Design review of a nanobody against a UBA domain-containing protein

The target was a UBA domain-containing protein from Actinomycetota, and the sequence used may represent just one domain of it.

Target sequence: MTTRTPIAPSRAERERDGVTSWRVERLLAAGYDAEAALVLALDRDVDLHRAISLLERGCPPDTALQILF

Starting nanobody (VHH): EVQLVESGGGLVQAGESLRLSCAASGSIFNILSMGWYRQPPGKQREGVAAITHGDFTNYAESVKGRFAISKANAKNTVYLQMNSLRPEDTAVYYCKVLKRRSQYWGQGTQVTVSS

Structure prediction before any mutation:
Amino acid sequence: MTTRTPIAPSRAERERDGVTSWRVERLLAAGYDAEAALVLALDRDVDLHRAISLLERGCPPDTALQILF
Amino acid sequence: EVQLVESGGGLVQAGESLRLSCAASGSIFNILSMGWYRQPPGKQREGVAAITHGDFTNYAESVKGRFAISKANAKNTVYLQMNSLRPEDTAVYYCKVLKRRSQYWGQGTQVTVSS
């Protein structure tokens, strides 16, 4: 049995969390809801510009999510 | 093939609290997130809160600081603690499970907040 002690986030983890927060803000501004913005921001394979472009071109957010995944 | 059962709705006075629960069953593997949505009378459904597998959360601005989403992984259950309720929080609340290629919705639970 392993015991886990919480540790402070590393510098790389803090930098990643900051980038994720920025991605969430951009996705919310484009029109994604709280859940979609969160899951898209966390997915490193999702191109932020492509996600934003889909909504800017009038793609419904649910359809954009299906396309991006 | 994910079944969702919401509970905990009801009638409360402004300023009071409610806790909603949503239990997921069926094909519960590979869930990306679980979330809460609400549909106020005469308005479009809107996102309220979401929590990912990795415990990241996000909230609609209108509920930040008042609502808290949490989960119990062993029960495949998500909770929404709703504090300091206001009449404008009156809505049918829906649980949602998001997978990569699919999403599943509960039947909804009514929350009514009177002044």

The site centred on the target's helical residues Ala34, Glu35, Leu38, Val39 and Leu42, flanked by Asp33 and Asp43 in loops, and extended to Leu65, Gln66 and Phe69 at the end of the chain. Residues are numbered sequentially along each chain, without an antibody numbering scheme. All structures and binding effects were computed, and none was measured in an experiment. Each trial changed the reference, meaning the best nanobody up to that point, and was compared with it.

Trial 1. Ser33Asn changed a CDR1 serine that lay against the target's Glu35 and hydrogen-bonded to it. The variant was predicted to bind far worse and was dropped. It could not be placed reliably on the target, so its new contacts were unknown. A small hydroxyl probably suited this spot beside the carboxylate better than a longer amide.

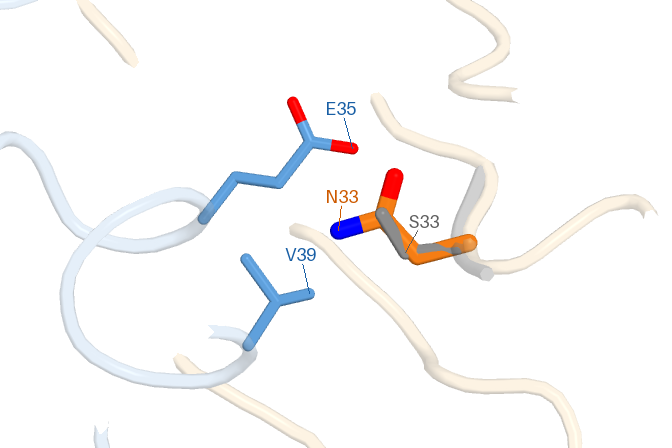
Ser33Asn overlaid on the reference pose, with the old side chain in gray, the new one in orange and the target's Glu35 and Val39 in blue. Here and below, any dashes link polar atoms that lie close in one sampled model; some don't hold up in repeat predictions, and the text doesn't count them.

Trial 2. His53Arg replaced a CDR2 histidine that had no consistent contact with the target. It came out behind in the prediction and was not kept. Arginine found no partner either, while the binder's framework Tyr37 lost its packing against the target's Glu35. The effect may therefore have been indirect.

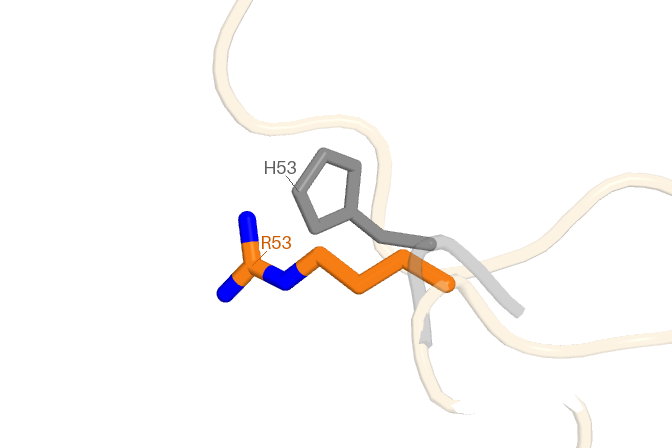
His53Arg, with no target residue near enough to be drawn.

Trial 3. Tyr59Leu in CDR2 was combined with Lys96Ser and Arg100Asn in CDR3. Tyr59 only grazed the target's Ala34, Lys96 formed a salt bridge with its Glu35, and Arg100 paired with its Asp43 while resting on its Phe69. By the model, this variant was far less likely to bind, and the reference stood. No dependable complex emerged. Removing two positive partners of an acidic surface was the likeliest cause, although the three changes were not separated.

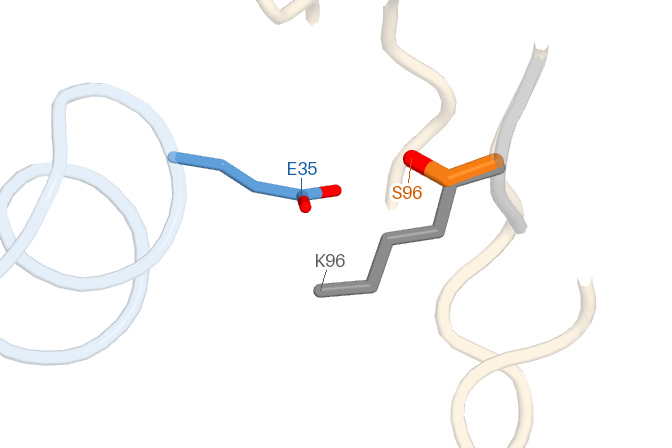
Lys96Ser overlaid on the reference pose, beside the target's Glu35.

Trial 4. Leu98Ser changed a CDR3 leucine that sat against the target's Glu35 and Val39. The change was expected to reduce affinity greatly and was discarded. The binding arrangement became uncertain, plausibly because a short, polar serine could not cover the nonpolar surface that leucine had buried.

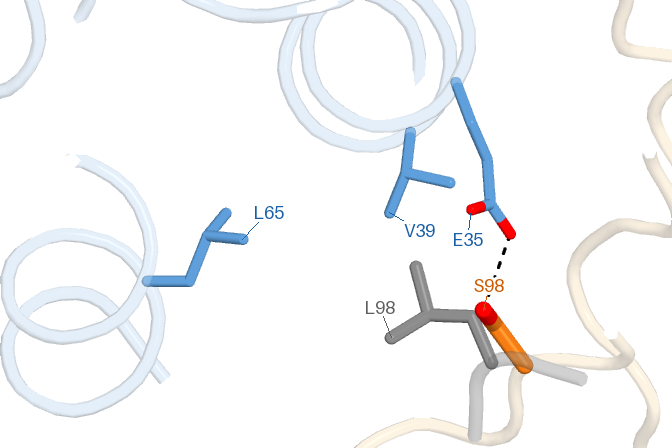
Leu98Ser with the target's Glu35, Val39 and Leu65.

Trial 5. Leu32Asp put an acid in place of a CDR1 leucine that touched the target's Phe69. The variant was predicted to bind better and became the reference. Aspartate still touched that ring, and the binder's Leu98 now reached it too. A carboxylate is not an obvious partner for phenylalanine, so the benefit may have come from the added packing of Leu98.

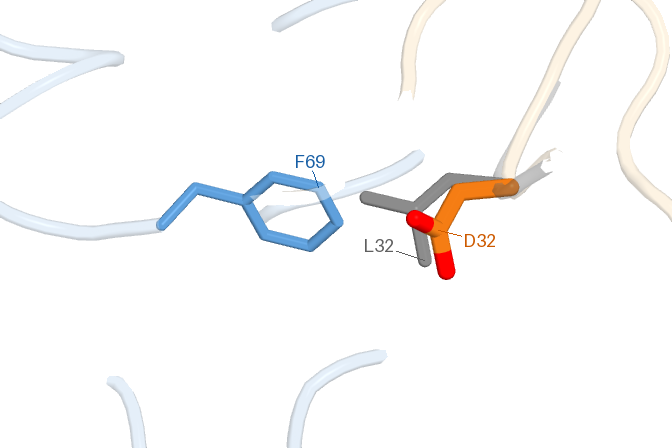
Leu32Asp beside the target's Phe69.

Trial 6. Met34Phe in CDR1 came with Phe56Glu in CDR2. Met34 had only a glancing contact with the target's Glu35, whereas Phe56 lay across its Leu38 and Leu42. The pair came out ahead in the prediction, and both changes were carried forward. Each new residue kept its predecessor's partners, so the contacts did not explain the gain. Glutamate may have rested its methylene groups on the leucines while leaving its charge in water, but neither change could be credited alone.

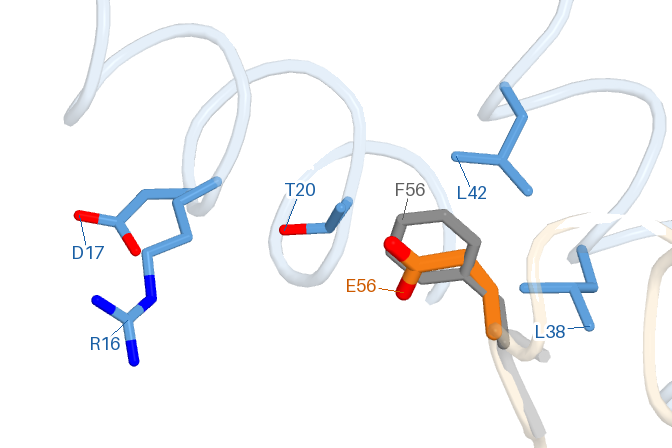
Phe56Glu with the target's Arg16, Asp17, Thr20, Leu38 and Leu42.

Trial 7. Phe29Ser in CDR1 and His53Arg in CDR2 changed two residues that made no lasting contact with the target. Predicted binding was about the same, and the reference was retained. Neither replacement engaged the target. His53Arg had been unfavorable alone in trial 2, so either Phe29Ser offset it or it mattered less in the newer reference.

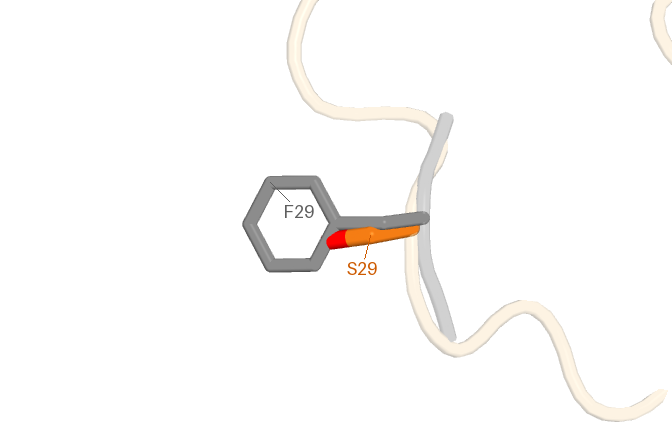
Phe29Ser, with no target residue close enough to appear.

Trial 8. Asp32Leu, Asn58Leu and Ser102Ala changed one residue in each CDR. Asp32 touched the target's Phe69, Asn58 hydrogen-bonded to the backbone of its Ala34 and lay against Ala34 and Leu38, and Ser102 had no regular partner. The combination was predicted to bind far worse and was set aside. The nanobody shifted on the site, with Leu32 additionally reaching the target's Val39 and Leu58 its Met1 and Val24. New hydrogen bonds involving backbone atoms linked the binder's Phe34, Gly35 and Tyr37 to the target's Glu35. However, position 58 lost its hydrogen bond, Leu98 left the target's Leu65 and Phe69, and Arg100 lost its salt bridge to the target's Asp43. The added contacts apparently could not make up for those lost.

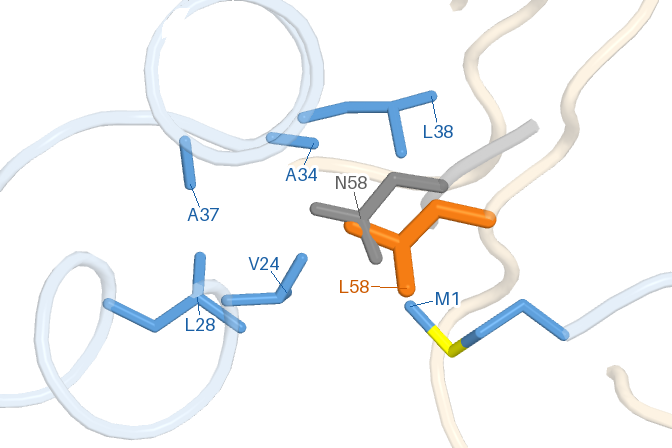
Asn58Leu with the target's Met1, Val24, Leu28, Ala34, Ala37 and Leu38.

Trial 9. Asp32Gln, Glu56Asp and Leu98Ser were made together. Asp32 met the target's Phe69, Glu56 its Leu38 and Leu42, and Leu98 its Glu35, Val39, Leu65 and Phe69. The variant fell far behind in the prediction and was not adopted. Gln32 moved to the target's Val39, and Asp56 kept both leucine contacts. Ser98 traded its predecessor's packing for a hydrogen bond to the target's Glu35, against which Lys96 no longer packed. Taken with trial 4, this suggested that a hydrogen bond was a poor substitute for hydrophobic bulk at position 98.

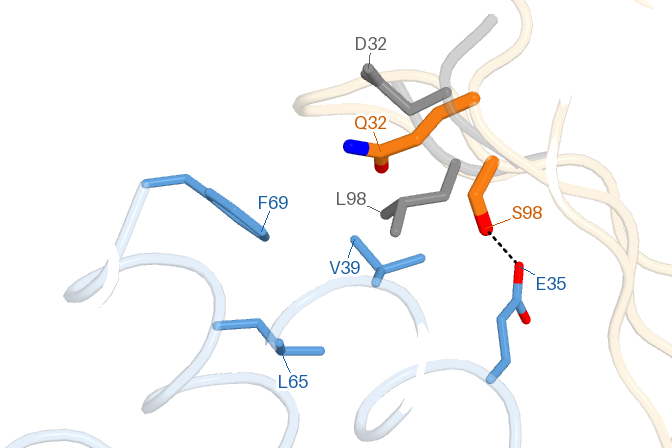
Leu98Ser and Asp32Gln with the target's Glu35, Val39, Leu65 and Phe69.

Trial 10. Asp32Asn was paired with Thr57Ile in CDR2. The aspartate rested on the target's Phe69, and the threonine just brushed its Leu38. A large reduction in affinity was predicted, so neither change was kept. Both positions retained their contacts, but the nanobody shifted and its Leu98 came away from the target's Glu35. Either the lost charge or the added bulk could have caused the movement.

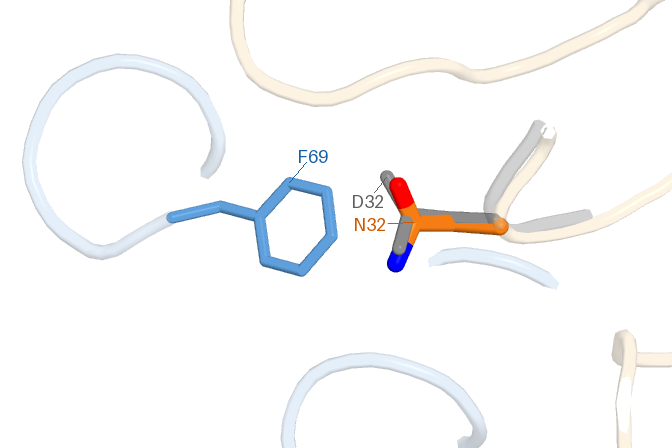
Asp32Asn beside the target's Phe69.

Trial 11. Arg100His changed the CDR3 arginine that formed a salt bridge with the target's Asp43 and lay against its Phe69. The model rated the variant less likely to bind, and arginine stayed. Histidine made no salt bridge and scarcely reached the ring, while Leu98 lost contact with the target's Glu35. Being shorter and mostly uncharged, histidine probably could do neither of arginine's jobs.

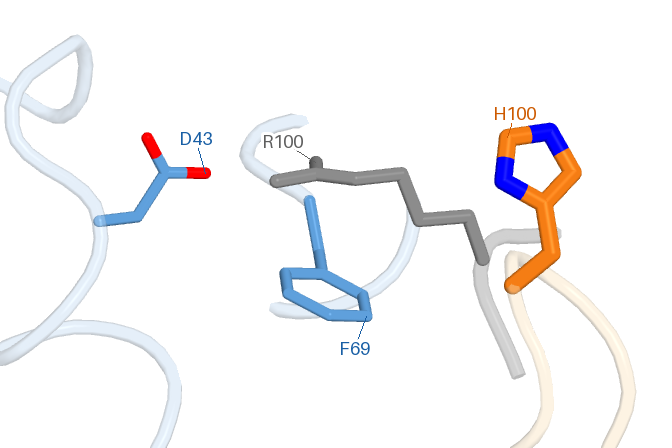
Arg100His with the target's Asp43 and Phe69.

Trial 12. Ala50Ile and Thr57Val in CDR2 accompanied Arg101Ser in CDR3. Ala50 sat against the target's Glu35, while Thr57 and Arg101 made only marginal contact with its Leu38 and Phe69, respectively. This set was predicted to bind far worse and was dropped. No reliable placement was found. Crowding by isoleucine next to the target's Glu35 was a plausible cause, though this trial did not isolate it.

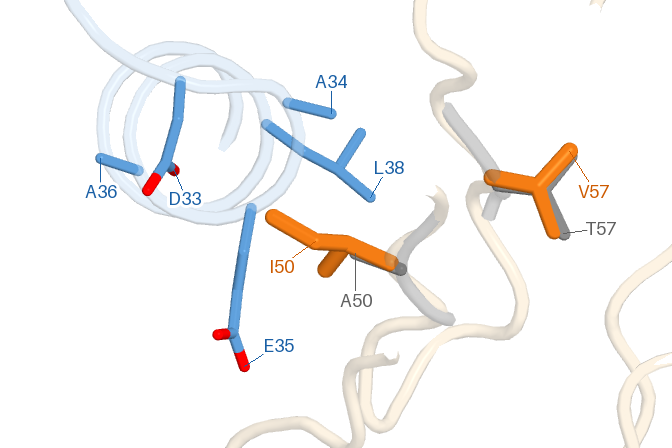
Ala50Ile and Thr57Val overlaid on the reference pose, with the target's Asp33, Ala34, Glu35, Ala36 and Leu38.

Trial 13. Phe29Ser, Thr52Ala and Arg101Lys were spread over the three CDRs. Phe29 had no consistent partner, Thr52 lay against the target's Leu38 and Leu42, and Arg101 grazed its Phe69. Together the changes were expected to enhance affinity, and all three entered the reference. Ser29 remained out of contact, Ala52 touched only the target's Leu38, and Lys101 lightly brushed its Gln66 and Phe69. Removing a hydroxyl from beside two leucines may have helped, but the contacts gave no clear explanation and did not single out one change.

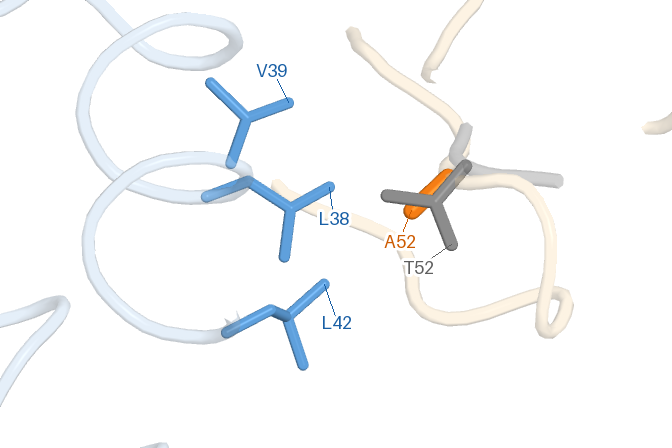
Thr52Ala with the target's Leu38, Val39 and Leu42.

Trial 14. Ala50Thr changed only the CDR2 alanine adjoining the target's Glu35. It came out far behind in the prediction and was discarded. The complex could not be modelled with confidence. Threonine, like isoleucine in trial 12, is larger than alanine and branches close to the backbone, which suggested that there was room for little more than a methyl group.

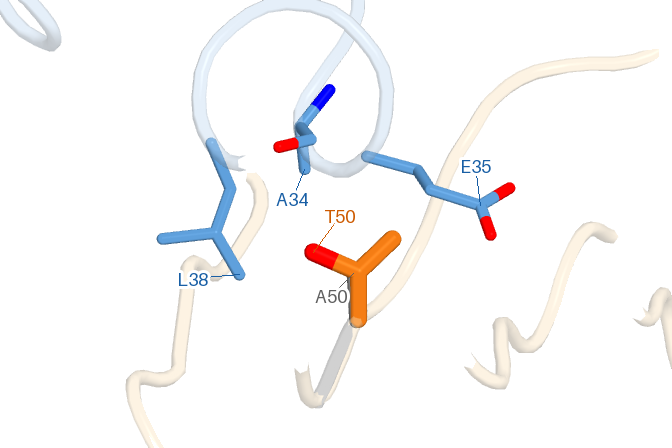
Ala50Thr overlaid on the reference pose, with the target's Ala34, Glu35 and Leu38.

Trial 15. Arg100Trp put a large aromatic group in place of the arginine that spanned the target's Asp43 and Phe69. The variant was predicted to bind worse, leaving the reference unchanged. Tryptophan lost the salt bridge and only skimmed the ring, although the binder's Lys101 gained a hydrogen bond to the backbone of the target's Gln66. As with histidine, a ring seemed unable to replace a long, flexible, positively charged side chain.

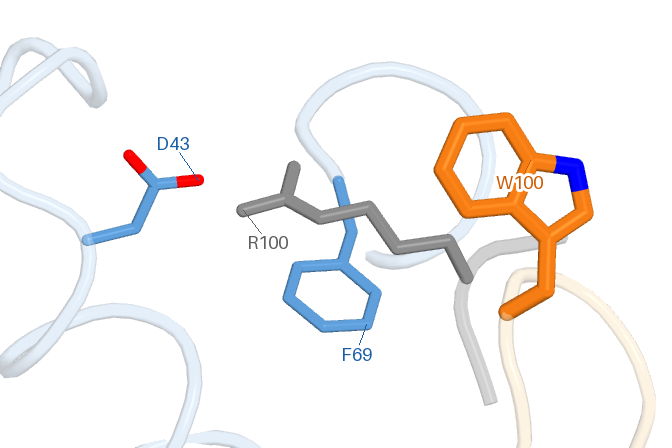
Arg100Trp with the target's Asp43 and Phe69.

Trial 16. Gly35Arg in CDR1 was combined with Thr57Val and Leu98Gln. The binder's Gly35 and Thr57 lightly touched the target's Glu35 and Leu38, respectively, and Leu98 lay against its Glu35, Val39 and Phe69. By the model, binding became far less likely, and none of the changes was kept. The new contacts could not be established. Arginine may have lacked room despite its complementary charge, and glutamine may have disturbed the nonpolar packing at position 98.

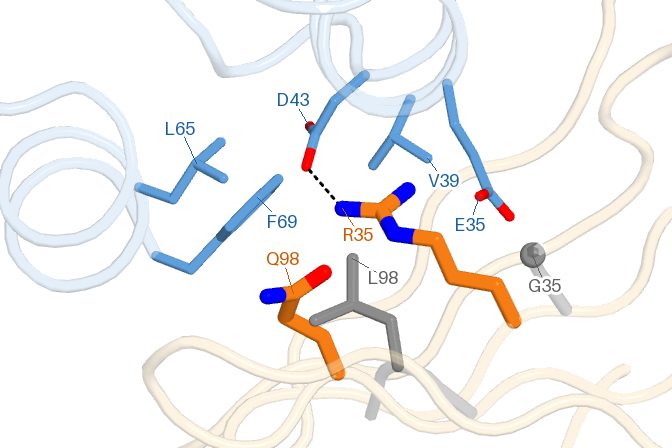
Leu98Gln and Gly35Arg with the target's Glu35, Val39, Asp43, Leu65 and Phe69.

Trial 17. Phe34Met and Glu56Val changed a CDR1 residue that grazed the target's Glu35 and a CDR2 residue that now rested only on its Leu42. The pair was expected to reduce affinity and was not adopted. Met34 kept the same faint contact, while Val56 touched the target's Leu38 instead of Leu42. With trial 6, this supported Phe34 and Glu56 as a pair, without showing which mattered more or why.

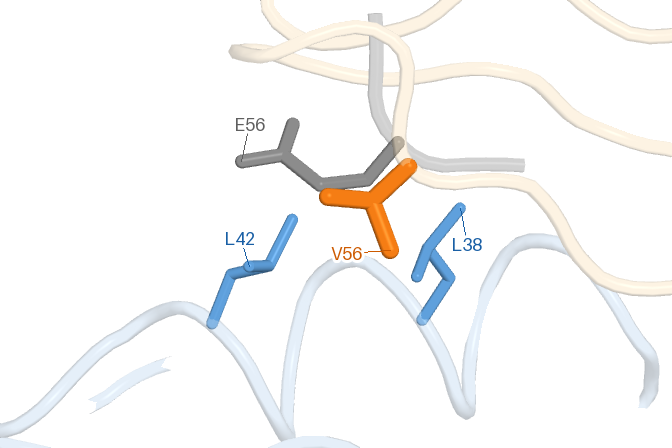
Glu56Val with the target's Leu38 and Leu42.

The best design overall was the reference established in trial 13, carrying Phe29Ser, Leu32Asp, Met34Phe, Thr52Ala, Phe56Glu and Arg101Lys. It was predicted to bind far better than the starting nanobody, and its interface was modelled with confidence.

Final sequence: EVQLVESGGGLVQAGESLRLSCAASGSISNIDSFGWYRQPPGKQREGVAAIAHGDETNYAESVKGRFAISKANAKNTVYLQMNSLRPEDTAVYYCKVLKRKSQYWGQGTQVTVSS

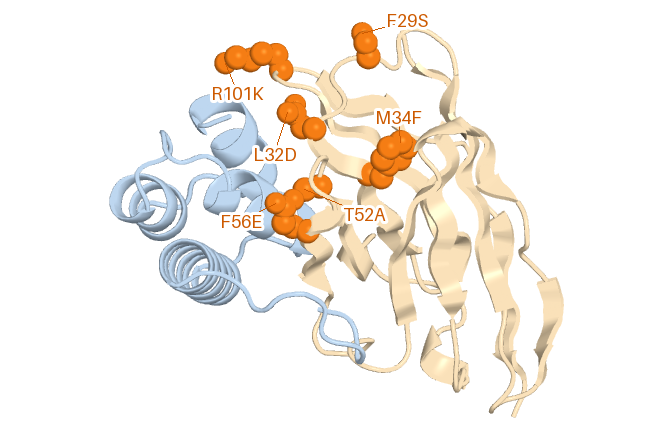
The whole final complex, with the target in pale blue, the binder in pale orange and the side chains that differ from the start as orange spheres.

The predictions favored a binder that fitted closely around the target's Glu35. Ser33 and Tyr37 supplied hydrogen bonds, Lys96 a positive charge and Ala50 a small packing surface. Leu98 provided hydrophobic bulk across the target's Glu35, Val39 and Phe69, and Arg100 had the reach and charge to engage both its Asp43 and Phe69. The amide of Asn58 held the backbone of the target's Ala34. Single changes supported keeping Ser33, Ala50, Leu98 and Arg100, whereas Lys96 and Asn58 were changed only in combinations and Tyr37 was never varied.

Around that core, the predictions favored aspartate over leucine at binder position 32 and, as parts of combined changes, Ala52 and Glu56 beside the target's Leu38 and Leu42. A nonpolar target residue thus did not always call for a large nonpolar partner. They argued against enlarging binder positions 33 or 50, making position 98 polar, or giving up the salt bridges to the target's acidic residues.